The starting design is an antibody Fv set against a DUF4286 family protein from an unclassified Dysgonomonas, on a surface of helices and adjoining loops.

Target: MFIYNTTFHIDDDILDDGLVFLKKVYIPQALVSGELYEARLSFIHHQHEESGSSFSLQFRTQSVEDLNNWAQTDGFILQQKMVELFGNKMTGFNTLLEEIDFYK

Starting design: VH: EVQLQQSGPELEKPGASVKISCMASGYTFTEYFMNWVKQSNGKSLEWIGNIDTDDGSTRYNQKFKDKATLTVDKSSSTAYMQLKSLTSEDSAVYYCARYDVDPEKGTFTDYWGQGTSVTVSS VL: DIVMTQSPATLSVTPGDRVSLSCRASQSVSDGVHWYQQKSHESPRLLIKYNKRTGIPSRFSGSGSGSDFTLSINSVEPEDVGVYYCQNSYKGLRTFGSGTKLEIK

This is the structural model for those sequences.
Amino acid sequence: MFIYNTTFHIDDDILDDGLVFLKKVYIPQALVSGELYEARLSFIHHQHEESGSSFSLQFRTQSVEDLNNWAQTDGFILQQKMVELFGNKMTGFNTLLEEIDFYK
Amino acid sequence: EVQLQQSGPELEKPGASVKISCMASGYTFTEYFMNWVKQSNGKSLEWIGNIDTDDGSTRYNQKFKDKATLTVDKSSSTAYMQLKSLTSEDSAVYYCARYDVDPEKGTFTDYWGQGTSVTVSS
Amino acid sequence: DIVMTQSPATLSVTPGDRVSLSCRASQSVSDGVHWYQQKSHESPRLLIKYNKRTGIPSRFSGSGSGSDFTLSINSVEPEDVGVYYCQNSYKGLRTFGSGTKLEIK
Repeated sequence: MFIYNTTFHIDDDILDDGLVFLKKVYIPQALVSGELYEARLSFIHHQHEESGSSFSLQFRTQSVEDLNNWAQTDGFILQQKMVELFGNKMTGFNTLLEEIDFYK
Repeated sequence: EVQLQQSGPELEKPGASVKISCMASGYTFTEYFMNWVKQSNGKSLEWIGNIDTDDGSTRYNQKFKDKATLTVDKSSSTAYMQLKSLTSEDSAVYYCARYDVDPEKGTFTDYWGQGTSVTVSS
Repeated sequence: DIVMTQSPATLSVTPGDRVSLSCRASQSVSDGVHWYQQKSHESPRLLIKYNKRTGIPSRFSGSGSGSDFTLSINSVEPEDVGVYYCQNSYKGLRTFGSGTKLEIK
């Protein structure tokens, strides 16, 4: 089981628009193919003295192949839309996680 | 179609409070922020603040922090602004507004309520 | 606090004229301002956000950076009568200018 995490940083002057984009555009479109599923959006607390806000968006995916297919299709389109709307005021850093163990 | 329907005109005395409503329809209410704007004398525009309609978190213009309180009722898709301790300087038209993104055109749009007139008699 | 200064306060023009409306911030603001149009007895409407047109006529354009910004109308039409406001959103605060009234003569 894999988790595809993106840590988004959103400048203060576009925060509301950036969150609307994530909730209305990014997440719905990312889920369409079924290659990514179970979206979780979280605010990241404990920021350093820098401006802006950071968010973790996580999806589950069954395989690296599914993630790569998504990244080359929906992921590519979504990245282009984000850059067109926000330029460098909204950026993302991607991390692929593999679940090693589950503890109750 | 997106619509923001505001409550009707208010006539109040100094020291009173008033609560203005903004009922949203035609979209998923919790996906957007609701903004409030004051227009004095049909000209001056001032941003009061906004509210995240999903979790209720607010941001205020410092000038209005002790004047206005923003809330939402998700079950009725309605945003509220309460103004307290009214003075004649609070006489204005108050708007609710939300913004949207259009990812196909790479641009933005907005939707405004019709405005609510508040008159504070001296 | 950022003060947004608009000039001129009133601009009287003939249809077909090319006009420019000025907006100056009291300090440098990032990379753009927003422009609104308000026609008589109507709510404001967003024209330009971050120097990008919304779904409005192509005759409107926004330009500028730092502290000096311009709304341009390359051929004024009678329907453009109204008041135009600039607004910044620097560091999450939103400040409107005093407005420029556009009139047809």

Residues are numbered sequentially along each chain, not by an antibody scheme. Binder residues are marked VH or VL, and unmarked residues belong to the target. All structures and outcomes here are computed, and none has been confirmed by experiment.

CDR-H3 supplies much of the nonpolar contact: VH Val101 rests on Phe21, VH Pro103 on Val25 and Lys81, and VH Phe108 on Asp17, Leu85 and Phe86. VH Phe33 lies against Asp16 and Leu19, and VL Tyr50 against Ile14. Salt bridges join VH Arg59 and VL Arg94 to Asp16, VL Lys49 to Asp17, VH Asp52 to Lys23, and VH Asp100 to Lys24. Each mutant is compared with the parent, meaning the best design so far.

The first mutant combines VH V101I with VL D31I and G32A, and is predicted to be helpful. VL Asp31 pairs with Lys89 but sits near the like-charged Asp13; isoleucine gives up both charge interactions and leans on Lys89. VL Ala32 adds contact with Asp13, and VH Ile101 reaches beyond Phe21 to Val20, Val25 and Leu85. Meanwhile VH Phe33 leaves Asp16 and takes over Val20 and Lys24 from VH Tyr32. Less repulsion and fuller packing may both contribute. This mutant becomes the parent.

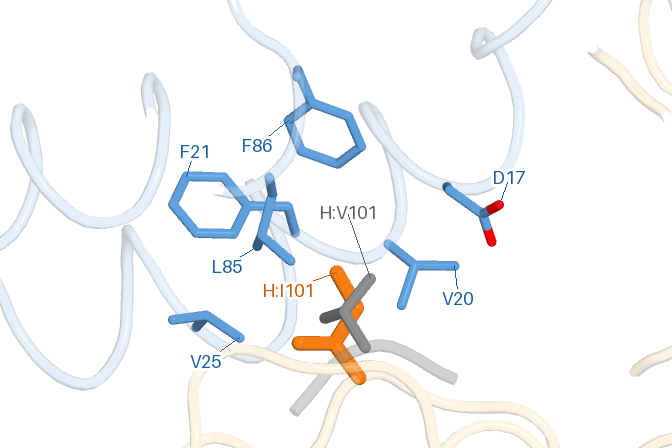
VH V101I among Asp17, Val20, Phe21, Val25, Leu85 and Phe86, with the old side chain gray, the new one orange and target residues blue. Here and below, any dashes link polar atoms that lie close in one sampled model; the text goes by what most predictions agree on, which may be fewer bonds.

VH E31K is expected to enhance affinity. Glutamate and lysine both only graze Lys24, so the contacts do not explain why this charge reversal helps. The change is kept.

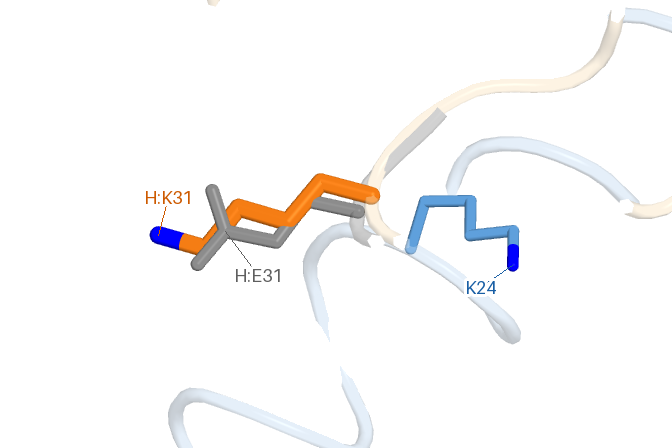
VH E31K beside Lys24.

Pairing VH F33I with VH D54N is predicted to be very harmful, and the binder can no longer be placed reliably. In the parent, VH Phe33 covers Val20, Lys23 and Lys24, whereas VH Asp54 hardly meets Lys24. Losing the broad ring is the likelier cause, though removing a negative charge near the lysines may add to it. The parent stays.

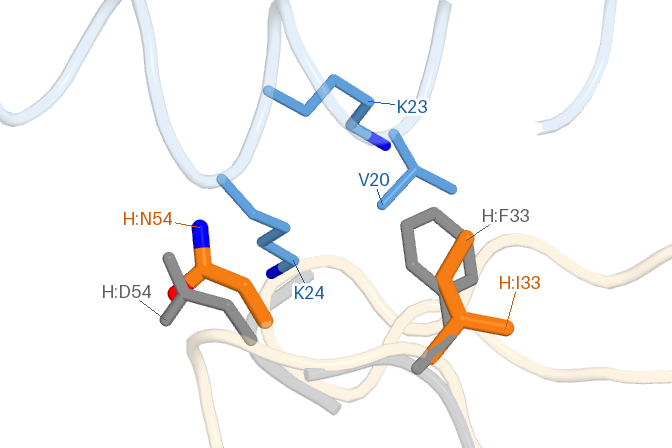
VH F33I and D54N laid onto the parent's pose, near Val20, Lys23 and Lys24.

A mutant carrying VH D54E with VL I31F and S89Y is expected to reduce affinity. VH Glu54 finds no lasting partner, and VL Phe31 keeps Lys89 but loses Asp13. VL Tyr89 now presses on Asp13, while VL Ser30 loses its hydrogen bond to that residue. The two added rings may crowd this corner, and none of the changes is kept.

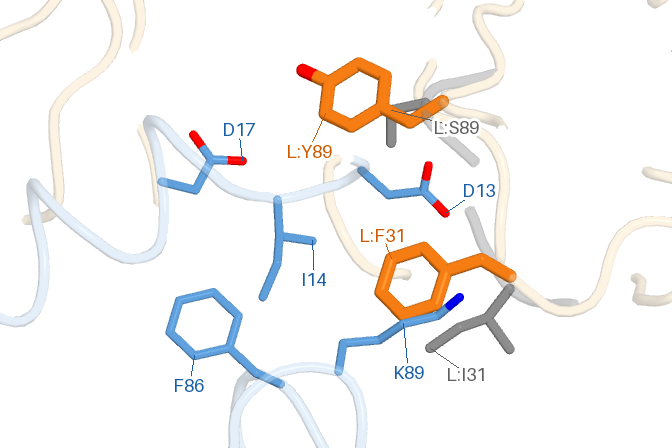
VL I31F and S89Y near Asp13, Ile14 and Lys89, with the parent laid onto the new pose.

Together, VH K31D and G106D are predicted to be harmful. VH Asp106 gains a salt bridge to Lys81, but VH Pro103 leaves Val25 and Lys81, and VH Asp55 loses its bridge to Lys23. VH Asp31, with no stable contact, restores an acid where lysine did better than glutamate. A new salt bridge does not guarantee a net gain, and the pair is dropped.

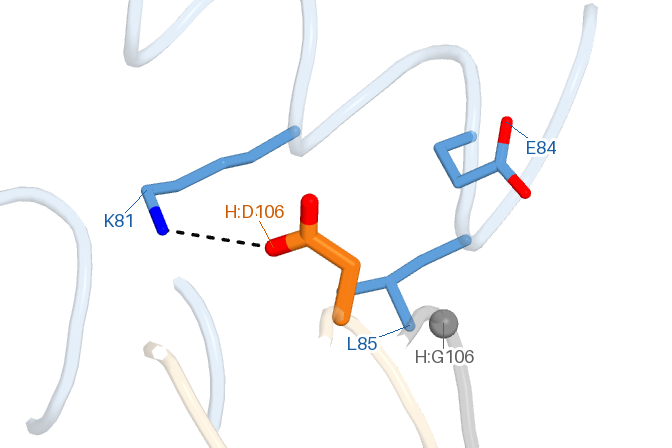
VH G106D beside Lys81, Glu84 and Leu85.

The conservative change VH R59K is predicted to be harmless. Lysine preserves the salt bridge to Asp16, suggesting that either positive side chain serves, although VH Phe33 slips off Lys23. With no clear gain, the parent keeps arginine.

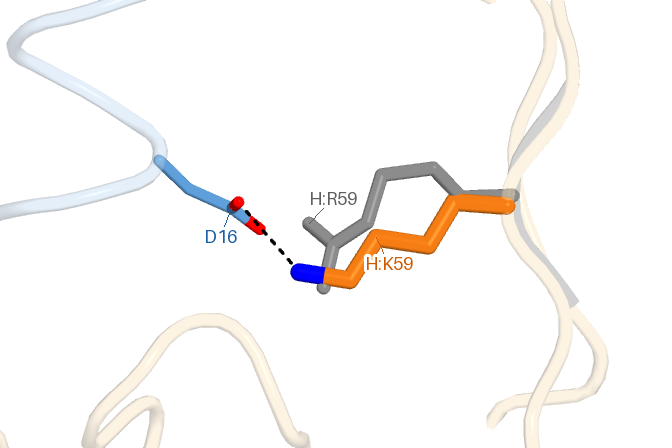
VH R59K facing Asp16.

With VH F33N and VL K91R, affinity is expected to fall. VL Arg91 retains the backbone hydrogen bond to Asp12 and adds a salt bridge to it. The small, polar VH Asn33, however, only brushes Val20 and Lys24, where phenylalanine covers both and Lys23. The lost packing probably outweighs the new charge pair, and the parent stands.

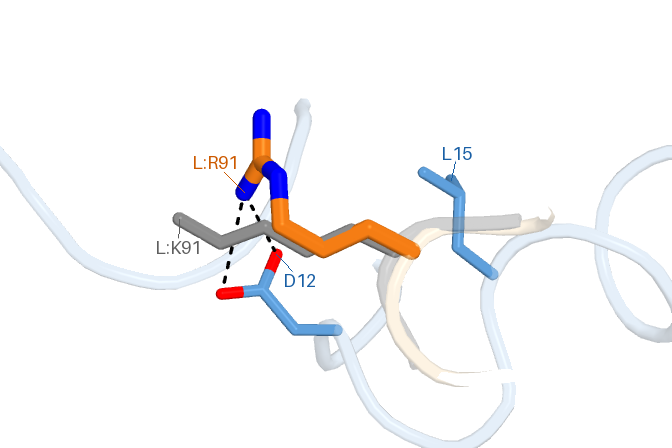
VL K91R near Asp12 and Leu15.

On its own, VL Y50L is predicted to be harmful. Tyrosine lies against Ile14 and Asp17 and hydrogen-bonds to both Asp17 and the backbone of Asp13. Leucine keeps only the Ile14 contact. Hydrophobic bulk alone seems insufficient at this partly polar site, so tyrosine stays.

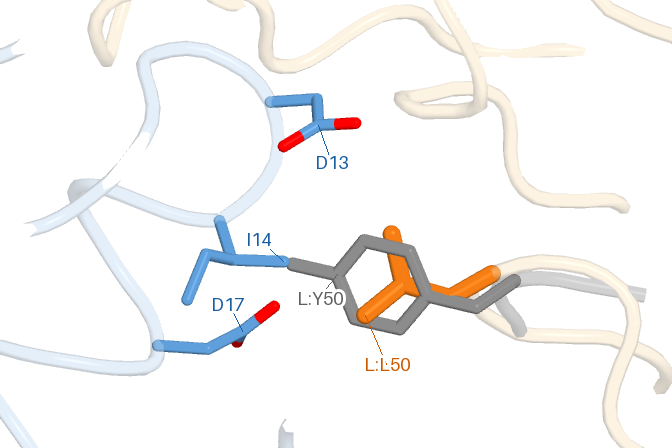
VL Y50L beside Asp13, Ile14 and Asp17.

VH D52E with VL I31V is expected to reduce affinity sharply, and no dependable pose emerges. In the parent, VH Asp52 bridges both Lys23 and Lys24, and VL Ile31 touches Asp13 and Lys89. Each change adds or removes just one carbon, which suggests that reach matters at one or both sites. Neither is kept.

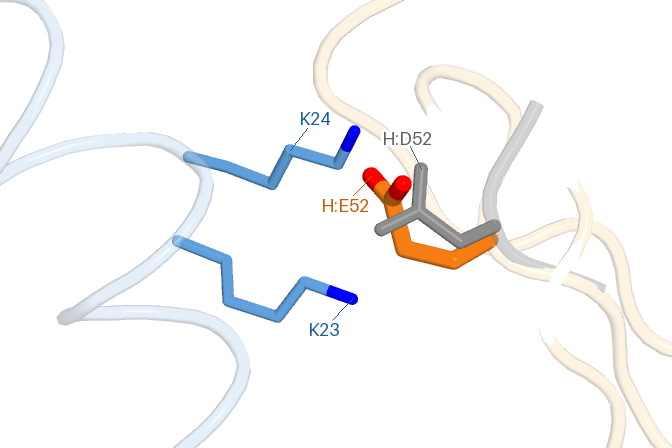
VH D52E laid onto the parent's pose, beside Lys23 and Lys24.

The next mutant joins the reversion VH I101V to VH G106N and is predicted to be helpful. Where glycine only skims Leu85, VH Asn106 lies against Lys81 and Leu85 and hydrogen-bonds to Glu84 and the Lys81 backbone. Its amide can donate hydrogen bonds, unlike the aspartate tried earlier, which may suit it to these partners. VH Val101 keeps Asp17 and Val20 but gives up Phe21 and Leu85. The contacts point toward asparagine, though its effect is not isolated. Both changes pass into the new parent.

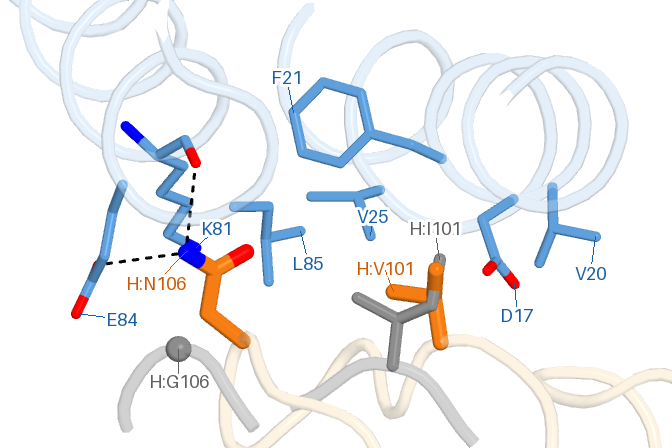
VH I101V and G106N with Asp17, Val20, Phe21, Lys81, Glu84 and Leu85.

Adding a hydroxyl through VH F33Y is predicted to be very harmful. The ring abandons Val20, Lys23 and Lys24 for Asp16, and Lys23 loses its salt bridges to VH Asp52 and VH Asp55 and its hydrogen bond to VH Ser57. The hydroxyl apparently cannot be accommodated where phenylalanine sits, and the neighbouring polar network suffers too. Phenylalanine is retained.

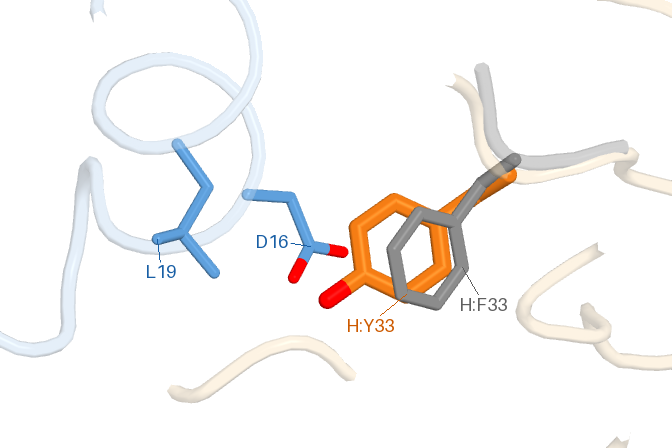
VH F33Y near Asp16 and Leu19, with the parent laid onto the new pose.

Combining VL Y50W, G92E and R94L is expected to reduce affinity greatly, leaving the binding mode uncertain. Tryptophan lacks the tyrosine hydroxyl, leucine cannot replace the salt bridge from VL Arg94 to Asp16, and glutamate brings negative charge near that same aspartate. Any of these could contribute, and all are discarded.

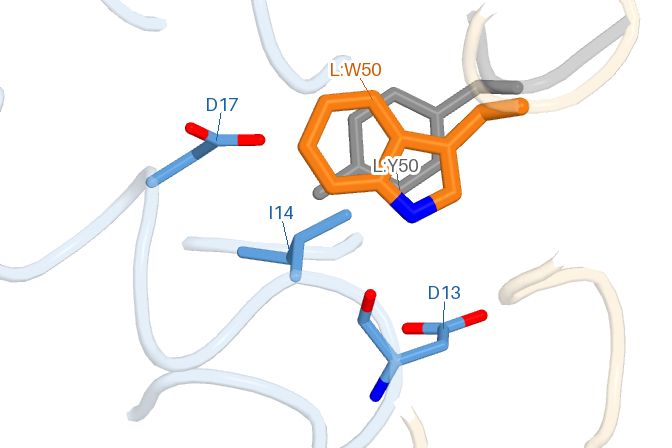
VL Y50W laid onto the parent's pose, near Asp13, Ile14 and Asp17.

VH D54P with VL Y50R and K91R is predicted to be severely harmful. No reliable complex results, so only the parent's contacts offer clues. Arginine may complement the nearby acids in charge yet fail to reproduce the fit of VL Tyr50, and proline may distort CDR-H2. The parent is unchanged.

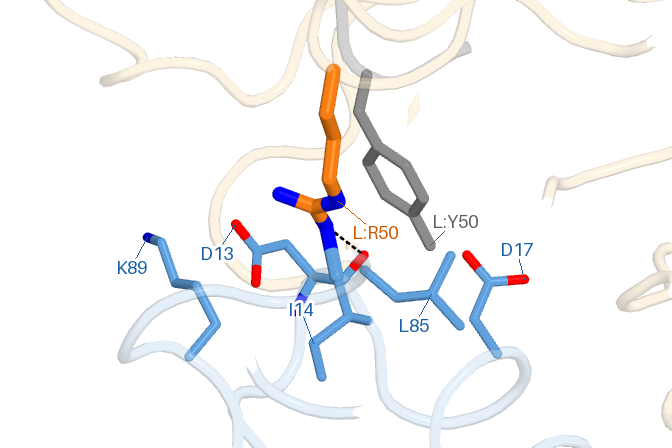
VL Y50R with Asp13, Ile14, Asp17, Leu85 and Lys89.

For VH D100H and F108K with VL Y90R, a large loss of affinity is expected, and the pose is unresolved. Replacing VH Asp100 might ease its repulsion with Asp17. However, the mutant also trades two packed rings for flexible cations: VH Phe108 on Asp17 and Leu85, and VL Tyr90 on Asp12 and Asp13. An acidic surface seems to need shape as well as opposite charge. These changes are set aside.

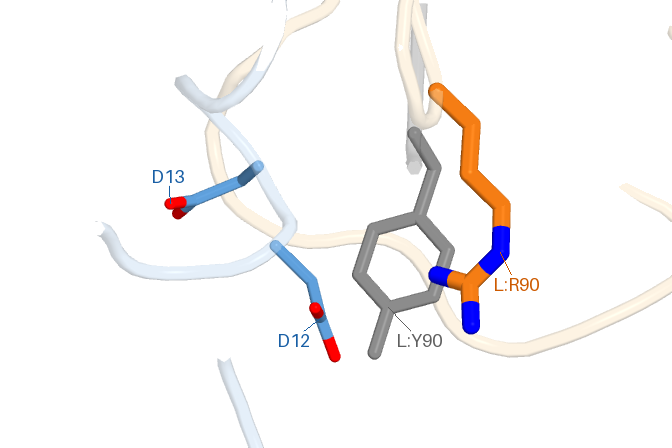
VL Y90R laid onto the parent's pose, beside Asp12 and Asp13.

A mutant with VH F108N and VL K49G and G92L is predicted to be very harmful, with no trustworthy placement. It removes the ring that meets Leu85 and the framework lysine that pairs with Asp17, while adding bulk near Leu15 and Asp16. These effects cannot be separated, and the parent stays.

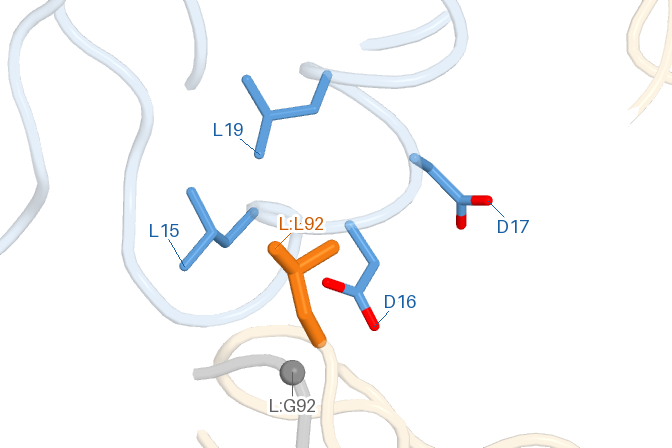
VL G92L laid onto the parent's pose, near Leu15, Asp16, Asp17 and Leu19.

Taken together, VL I31V, Y50K and R94H are expected to reduce affinity steeply. VL Val31 loses Lys89 and scarcely reaches Asp13, VL Lys50 keeps only Ile14, and VL His94 offers Asp16 a hydrogen bond in place of a salt bridge. The disturbance spreads across the interface, as VH Phe33 loses Lys23 and Lys24 and VH Ser57 loses Lys23. Nothing is carried forward.

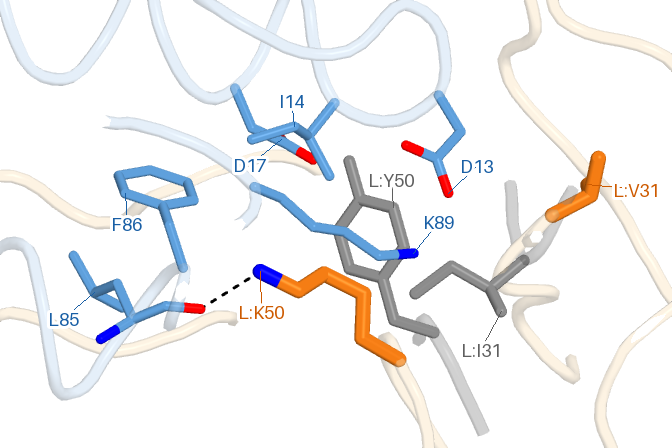
VL Y50K and I31V near Asp13, Ile14, Asp17 and Lys89.

VL T54L with VL G92N is predicted to be helpful. VL position 54 has no stable target contact before or after, and VL Asn92, like glycine, only skirts Leu15 and Asp16. Elsewhere VH Asp52 settles against Lys23 and VH Pro103 leaves Lys24, but these shifts do not clearly explain the gain. Both changes are kept.

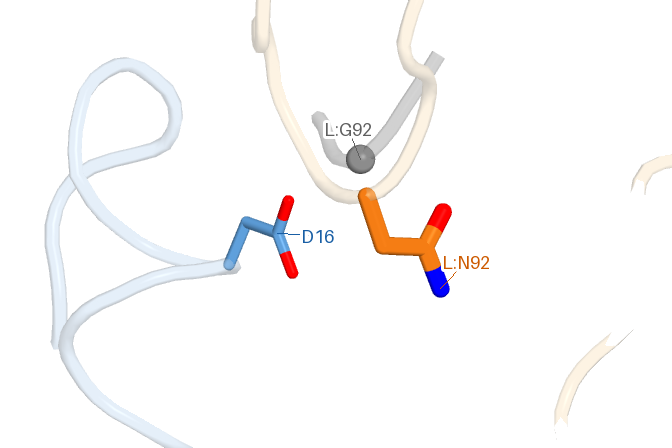
VL G92N beside Asp16.

This last mutant is the best design overall and is predicted to be far better than the start. It carries VH E31K and G106N with VL D31I, G32A, T54L and G92N.

Final design: VH: EVQLQQSGPELEKPGASVKISCMASGYTFTKYFMNWVKQSNGKSLEWIGNIDTDDGSTRYNQKFKDKATLTVDKSSSTAYMQLKSLTSEDSAVYYCARYDVDPEKNTFTDYWGQGTSVTVSS VL: DIVMTQSPATLSVTPGDRVSLSCRASQSVSIAVHWYQQKSHESPRLLIKYNKRLGIPSRFSGSGSGSDFTLSINSVEPEDVGVYYCQNSYKNLRTFGSGTKLEIK

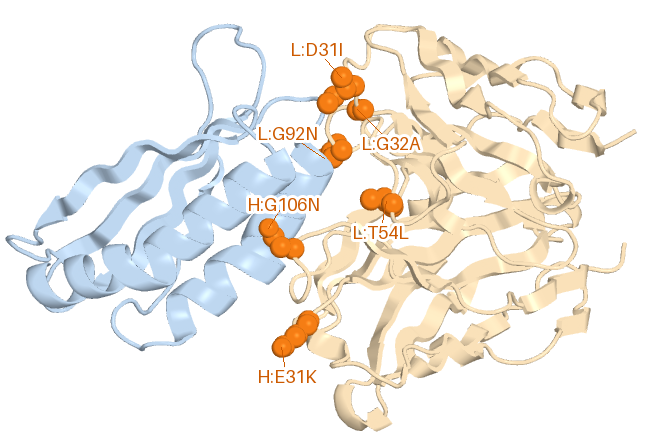
The final complex, with the target pale blue, the binder pale orange and side chains that differ from the start as orange spheres.

Against this target, the predictions favor closely fitted rings surrounded by matched polar groups. Phenylalanine at VH 33, over Val20, Lys23 and Lys24, and tyrosine at VL 50, against Asp13, Ile14 and Asp17, have the clearest support, from single changes. VH Phe108 and VL Tyr90 also appear worth preserving, though each was changed only in combination. Lys23 is best met by VH Asp52, VH Asp55 and VH Ser57, Asp16 by VL Arg94 and either arginine or lysine at VH 59, and Asp17 by VL Lys49.

Around this core, the favored designs have nonpolar VL Ile31 and VL Ala32 beside Asp13, an aliphatic residue at VH 101, and a neutral amide at VH 106 facing Lys81 and Glu84. They also carry VH Lys31 and the pair VL Leu54 and VL Asn92, for reasons the contacts leave open. The predictions argue against replacing the interface rings, even with other aromatics, against giving up packing to gain a charge pair, and against assuming that one extra hydroxyl or carbon will be tolerated.